The starting design was a helical minibinder of 92 residues, directed against a heavy-metal-associated domain-containing protein from an unclassified Campylobacter.

Target sequence, possibly a single domain of the protein: MRKILLLSLVCGALFAQREIEIQVGKIHCNLCAASIKFALQKCEGVISVEAKEGEKKAVVIAEDSADTNAMIEALKNAKYEKAKILSIKQK

Starting binder sequence: SHHMRRQKQEVRNILAEIKGKVRLARRLFQARPKMPSAAIAASRLADFDEFIGEVEEYLKTVDSSGKLAAMIRAAQDALPAADQLLRLIRNA

Computed backbone of the complex, before any changes:
């Protein structure tokens, strides 16, 4: 009984982060990738950002409390006006 | 704190290197404004000006060592892009 309850608590803590895929359009160069990373890293709760030349999306690891609307607004302010959330997955 | 001051200086140092490369690229472009791919070169020069300006502006308000570490990584990622811009202009 106690071991099952303790395991349940640990499993709850393991879902503190989310993986968020964001459409940004084709990333044409390394500066574009750097700009996308910079814009998203400024957002509260963002832990890491992956963006690569040649891809069309960025991958964000963030706290569960991170505001995905703020991520979209940051990308729009950085001229990625058609940015949108593609998926959110528990980590 | 002393750690965050060092991080801010690291961002400034990387930006200075980027600015130097962009300054050279702009000078070479201005010498040949009708070069092949001139529109791409002009667009990339403008994108660097915007990136540099945004980073410098954020340095005024950033107050997190984690955010500064992310800024260092973003600036480091932009260095190869500045070299790529120079190659674009020289090879045109």
């Amino acid at each position: 009984m106690r071991k099952i309850l303790l395991l349940s608590l640990v499993c709850g803590a393991l879902f503190a982060q989310r993986e968020i895929e964001i459409q940004v359009g084709k990333i044409h160069c390394n500066l574009c990738a750097a700009s996308i990373k910079f814009a998203l890293q400024k957002c509260e709760g963002v832990i890491s950002v992956e963006a690569k030349e040649g891809e069309k999306k960025a991958v964000v690891i963030a706290e569960d409390s991170a505001d995905t609307n703020a991520m979209i607004e940051a990308l729009k302010n950085a001229k990625y006006e058609k940015a949108k959330i593609l998926s959110i997955k528990q980590k | 704190s002393h750690h965050m001051r060092r991080q801010k200086q690291e961002v400034r140092n990387i930006l200075a290197e980027i600015k130097g490369k962009v300054r050279l690229a702009r000078r070479l472009f201005q010498a040949r404004p009708k070069m092949p791919s001139a529109a791409i070169a002009a667009s990339r020069l403008a994108d660097f000006d915007e990136f540099i300006g945004e980073v410098e502006e954020y340095l005024k308000t950033v107050d997190s060592s984690g955010k500064l570490a992310a800024m260092i990584r973003a600036a480091q990622d932009a260095l190869p892009a500045a070299d790529q811009l120079l190659r674009l202009i020289r090879n045109a």

All structures and effects on binding described here are a prediction model's presumably reasonable estimates, and none was measured.

The binder laid its second and third helices against a helical face of the target. From helix 2, Phe48 and Phe51 met target Leu31, with Phe51 also covering target Ala34 and Ser35. Binder Val55, Tyr58, Met71 and Ala74 gathered around target Phe38, and Tyr58 also reached target Lys42. Along helix 3, Ala70 rested on target Gln41, Asp77 formed a salt bridge with target Lys37, and Ala81 lay against target Asn30 and Leu31. Each candidate was compared with the baseline, the best design up to that point.

## Candidate 1: R44L/F48N/Y58D

With R44L/F48N/Y58D, the binder was predicted to hold the target far less firmly. Binder Arg44 had grazed target Cys29 and Leu31, while the two aromatic rings had covered target Leu31, Phe38 and Lys42. The variant could not be placed reliably on the target. Replacing rings with small polar groups plausibly removed useful packing, but no single mutation could be blamed, and the set was dropped.

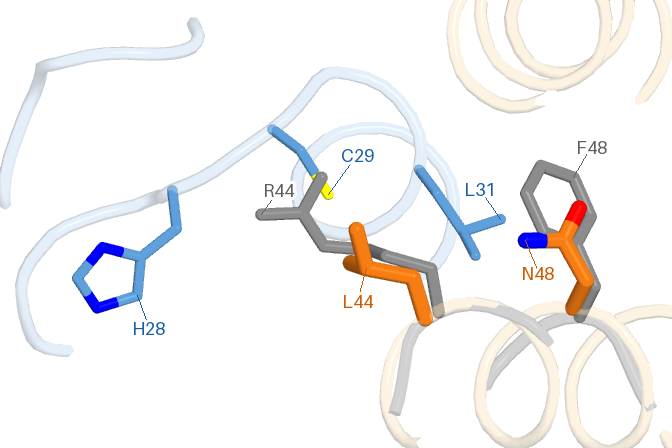
R44L and F48N overlaid on the earlier pose, with old side chains in gray, new ones in orange, and target His28, Cys29 and Leu31 in blue. These views use one predicted model apiece and draw its polar contacts as dashes; some don't hold up in repeat predictions, and the text doesn't count them.

## Candidate 2: D47N

For the D47N variant, the predicted strength of binding shrank sharply. Binder Asp47 had only brushed target Leu31, yet its replacement by a neutral amide of similar shape left no dependable binding position. The charge may have mattered, although the contacts did not explain so large a loss. Asp47 was retained.

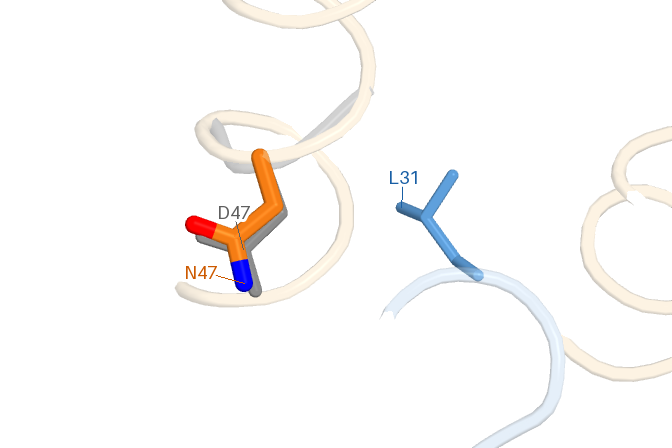
D47N overlaid on the earlier pose, beside target Leu31.

## Candidate 3: R44F

In the case of R44F, modelled binding suffered. A rigid ring replaced the flexible, charged side chain that had skimmed target Cys29 and Leu31, and the arrangement of the complex became uncertain. A nonpolar neighbor was apparently not enough to make this a good site for phenylalanine. The starting design remained the baseline.

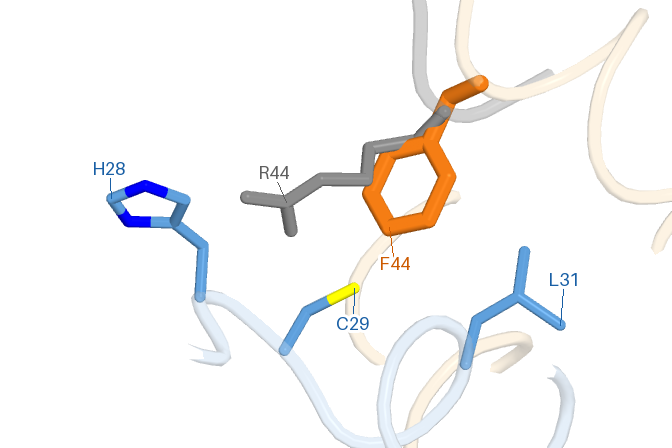
R44F near target His28, Cys29 and Leu31.

## Candidate 4: R73D

With R73D, the binder was expected to hold the target more firmly. On helix 3, Arg73 had made only glancing contact with target Gln41, whereas Asp73 formed a salt bridge with target Lys37. Binder Asp77 also settled against target Ala34. The charge reversal probably turned repulsion near the lysine into attraction, and R73D entered the baseline.

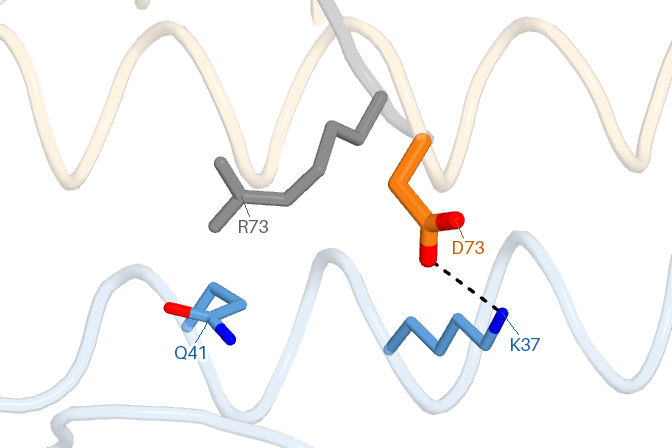
R73D with target Lys37 and Gln41.

## Candidate 5: D77S

For the D77S variant, the computed strength of binding persisted at about the same level. Binder Ser77 stayed against target Ala34 and offered target Lys37 a hydrogen bond in place of the salt bridge. With binder Asp73 already pairing with that lysine, a neutral partner here seemed sufficient. The baseline kept Asp77.

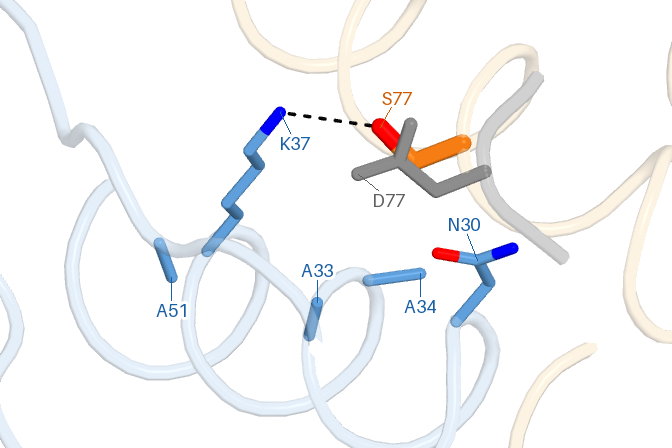
D77S among target Asn30, Ala33, Ala34, Lys37 and Ala51.

## Candidate 6: P80S

With P80S, predicted binding improved. Binder Pro80 had scarcely reached target Asn30, but the serine formed a hydrogen bond to it. Proline also lacks the backbone amide hydrogen that helps hold a helix together, so its removal may have eased helix 3. P80S was carried forward alongside R73D.

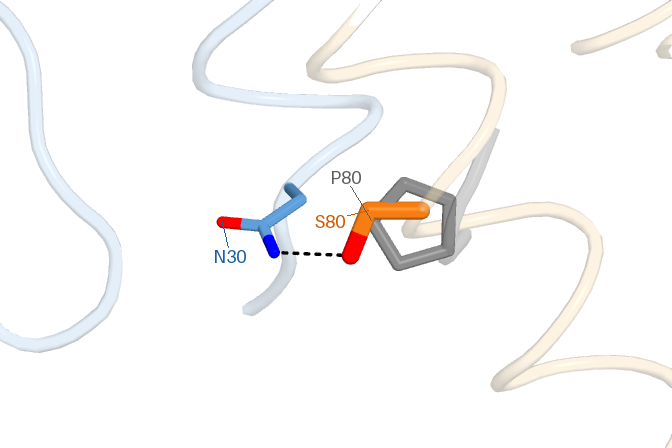
P80S beside target Asn30.

## Candidate 7: G66Q/A74I/D77T

With G66Q/A74I/D77T, the binder was predicted to hold the target far more firmly. Binder Gly66 had lacked a lasting partner, while Gln66 lay against target Ile47 and hydrogen-bonded to its backbone. Binder Ala74 rested on target Ala34 in the baseline, and the larger Ile74 extended that contact across target Lys37, Phe38 and Gln41. Binder Thr77 exchanged the salt bridge to target Lys37 for a hydrogen bond and fitted against target Asn30 as well as Ala34.

Elsewhere, binder Glu54 met target Phe38, and binder Gln84 gained packing and a backbone hydrogen bond at target Asn30, although binder Phe51 left target Ser35. Better filling of the center and new bonds at the ends could both have contributed, but the mutations were not assessed separately. All three joined the baseline.

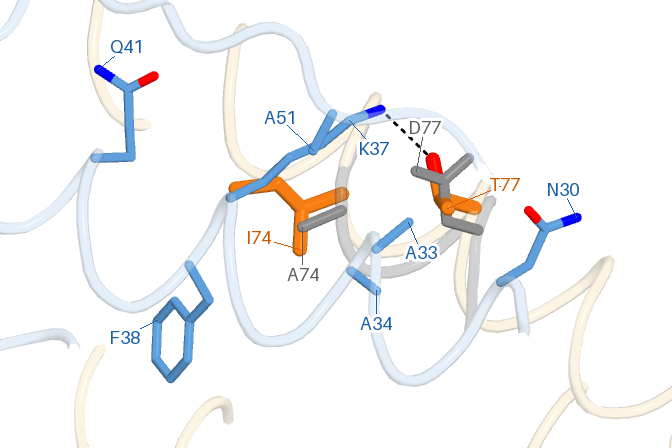
D77T and A74I facing target Asn30, Ala34, Lys37, Phe38 and Gln41.

## Candidate 8: Q84R

For the Q84R variant, the modelled strength of binding fell steeply. Binder Gln84 had nestled against target Asn30, hydrogen-bonding to its backbone and to target Glu53. The variant docked differently, with Arg84 against target Lys42 and in a salt bridge with target Glu44. Arginine probably could not reproduce the fit of the shorter, neutral amide, and the mutation was set aside.

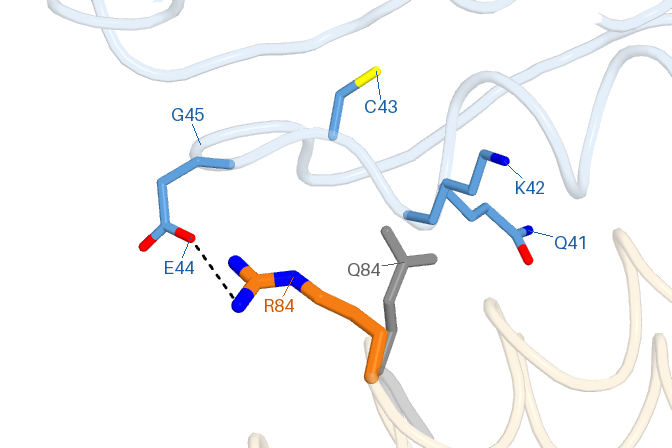
Q84R near target Lys42 and Glu44, with the old binder superimposed on the new pose.

## Candidate 9: V55L/K67R/I74F

Under V55L/K67R/I74F, predicted binding suffered greatly. Binder Leu55 still touched target Phe38, but Phe74 lost the isoleucine's contact with target Ala34. Binder Lys67 had hydrogen-bonded to the backbone of target Gln41, Cys43 and Val46, of which Arg67 kept only Gln41. Binder Glu54 and Met71 also came away from target Phe38, and binder Gln66 lost its packing against target Ile47. Together, the bulkier side chains may have wedged a close interface apart. None was kept.

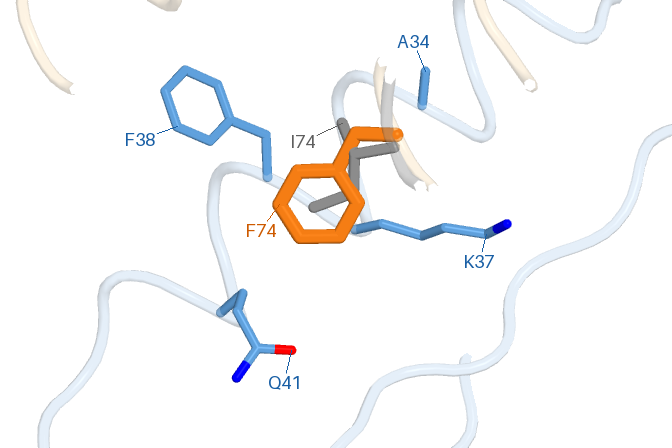
I74F with target Ala34, Lys37, Phe38 and Gln41.

## Candidate 10: Q84M

With Q84M, the binder was computed to hold the target much less firmly. The hydrogen bonds to target Asn30 and Glu53 disappeared, and the binder shifted so that Met84 lay on target Lys42. Methionine resembles glutamine in size but lacks its amide. Taken with the arginine result, this suggested that the amide helped fix the binder's position, and Gln84 stayed.

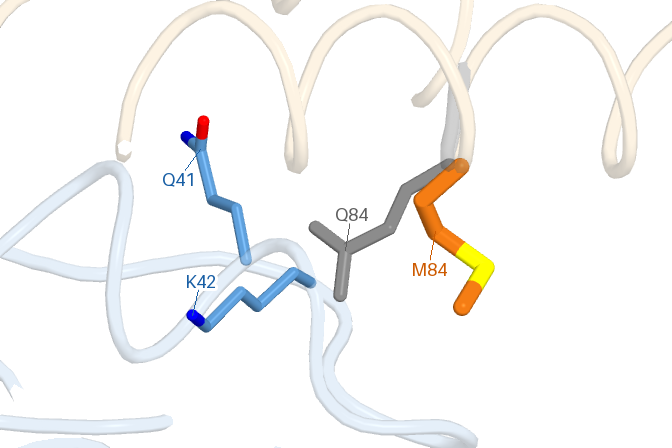
Q84M near target Gln41 and Lys42, with the old binder superimposed on the new pose.

## Candidate 11: Q66R

For the Q66R variant, the expected strength of binding held roughly steady. Binder Arg66 still lay along target Ile47 but no longer hydrogen-bonded to its backbone. That bond therefore appeared dispensable when a long side chain maintained the packing. The baseline was unchanged.

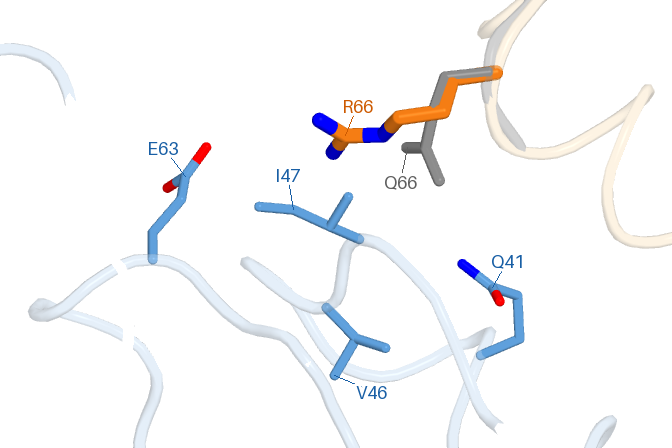
Q66R among target Gln41, Val46, Ile47 and Glu63.

## Candidate 12: F48N

As for F48N alone, predicted binding was essentially unaffected. Binder Asn48 still met target Leu31, although packing lapsed between binder Glu54 and target Phe38, and between binder Gln66 and target Ile47. This tolerance hinted that the other mutations had driven the loss in candidate 1, though the baseline had changed since then. Phe48 was retained.

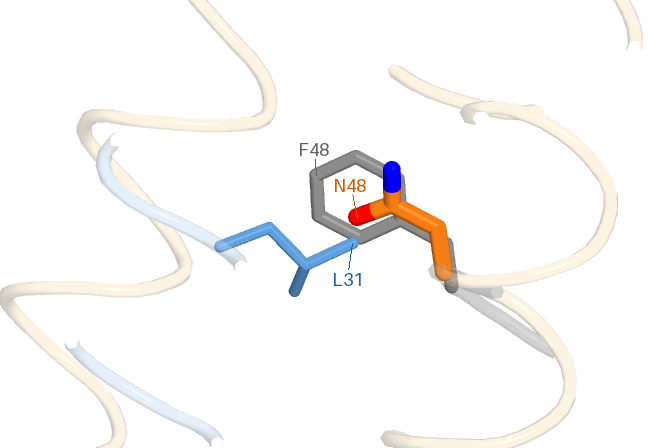
F48N beside target Leu31.

## Candidate 13: F48V

With F48V, the binder was modelled as holding the target about as firmly. The small, branched valine preserved the contact with target Leu31, as asparagine had, again suggesting that this position did not need a ring. The mutation was not adopted.

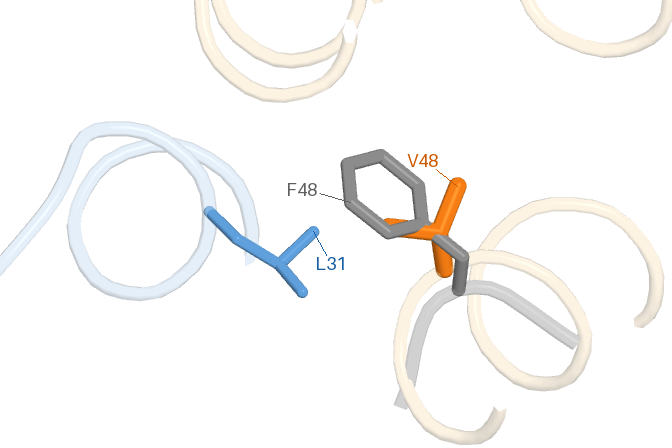
F48V beside target Leu31.

## Candidate 14: F51I

For the F51I variant, the predicted strength of binding persisted with little change. Binder Phe51 had spanned target Leu31, Ala34 and Phe38, whereas Ile51 covered target Ala34 and Ser35. A salt bridge also appeared between binder Asp47 and target Lys79, perhaps offsetting the narrower reach. Phe51 remained in the baseline.

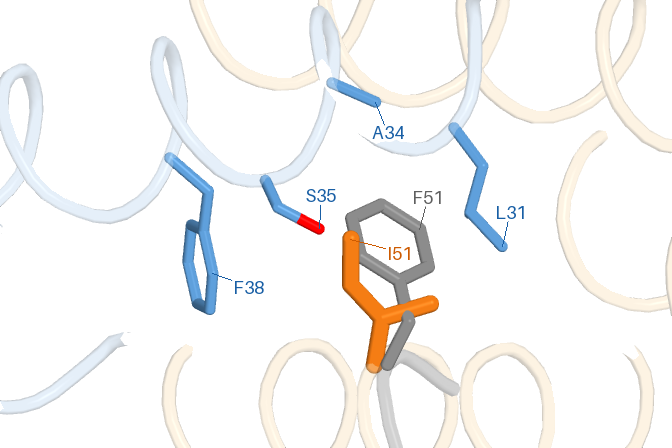
F51I facing target Leu31, Ala34, Ser35 and Phe38.

## Candidate 15: Y58A/Q66N/D73L

In the case of Y58A/Q66N/D73L, computed binding suffered. The binder took up another orientation, in which Ala58 merely grazed target Leu31 instead of covering target Phe38 and Lys42. Binder Asn66 found no stable replacement for target Ile47, and binder Leu73 lay on target Lys79, with the salt bridge to target Lys37 gone. Lost aromatic surface, reach or charge could each have contributed, and the set was discarded.

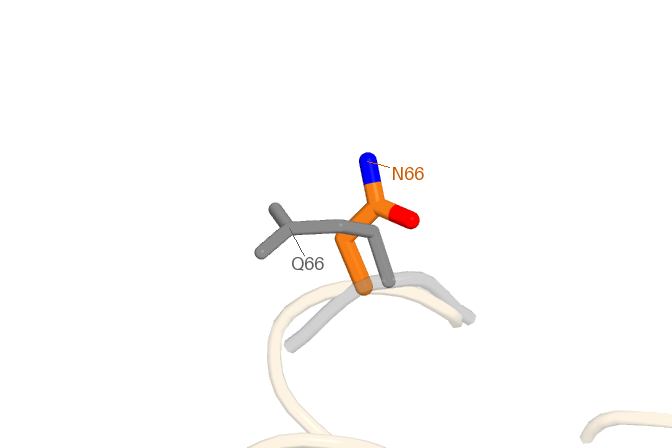
Q66N with the old binder superimposed on the new pose and no target residue near enough to draw.

## Candidate 16: R44K/E54K/A70E

With R44K/E54K/A70E, the binder was predicted to hold the target far less firmly. Binder Arg44, Glu54 and Ala70 had rested on target Cys29, Phe38 and Gln41, respectively. In the rearranged complex, Lys44 hydrogen-bonded to the backbone of target Gln41, Lys54 brushed target Asn30, and Glu70 had no consistent partner. Crowding at the former alanine or the altered charges may have displaced the binder, but the causes could not be separated. The baseline stood.

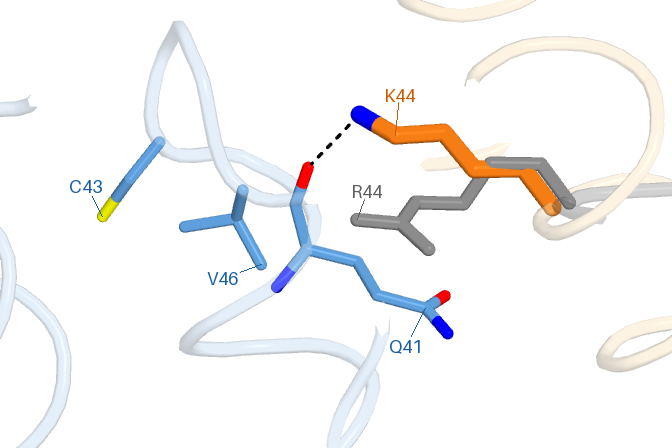
R44K near target Gln41, Cys43 and Val46, with the old binder superimposed on the new pose.

## The resulting design

The best design was candidate 7, which carried G66Q/R73D/A74I/D77T/P80S relative to the start. It was predicted to bind far better than the starting design, and its interface was modelled with confidence.

Final binder sequence: SHHMRRQKQEVRNILAEIKGKVRLARRLFQARPKMPSAAIAASRLADFDEFIGEVEEYLKTVDSSQKLAAMIDIAQTALSAADQLLRLIRNA

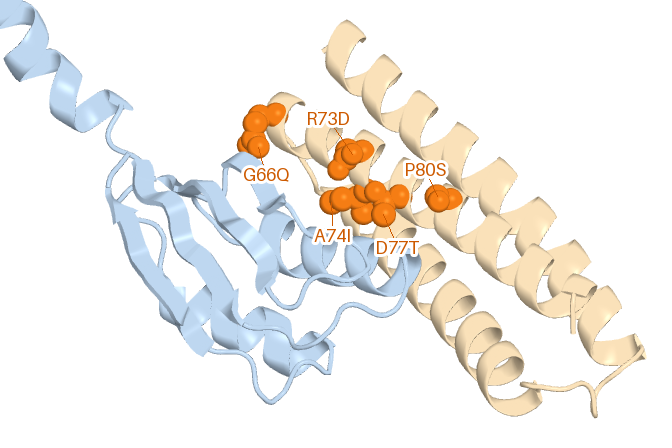
The whole final complex, with the target in pale blue, the binder in pale orange and the side chains that differ from the start as orange spheres.

The predictions favored a close, largely nonpolar fit around target Ala34 and Phe38. Binder Ile74 lay at its center, accompanied by Phe51, Val55, Tyr58 and Met71, with the small Ala70 against target Gln41. Beside this patch, target Lys37 was well served by an acidic side chain at binder position 73 and a small hydrogen-bonding one, charged or neutral, at 77.

At the ends of the interface, the favored design used polar groups. Binder Ser80 and Gln84 engaged target Asn30, with Gln84 also reaching target Glu53, while binder Lys67 bonded to the target backbone at the opposite end. There was more freedom at binder position 66, which accepted glutamine or arginine, at 48, which tolerated asparagine or valine, and at 51, which tolerated isoleucine.

The predictions argued against arginine or methionine in place of binder Gln84 and, in the starting design, against asparagine at 47 or phenylalanine at 44. On the evidence of combined mutations only, they also disfavored enlarging positions 55, 67 and 74 together, trimming 58 and 66 while removing the charge at 73, and placing lysines at 44 and 54 alongside glutamate at 70.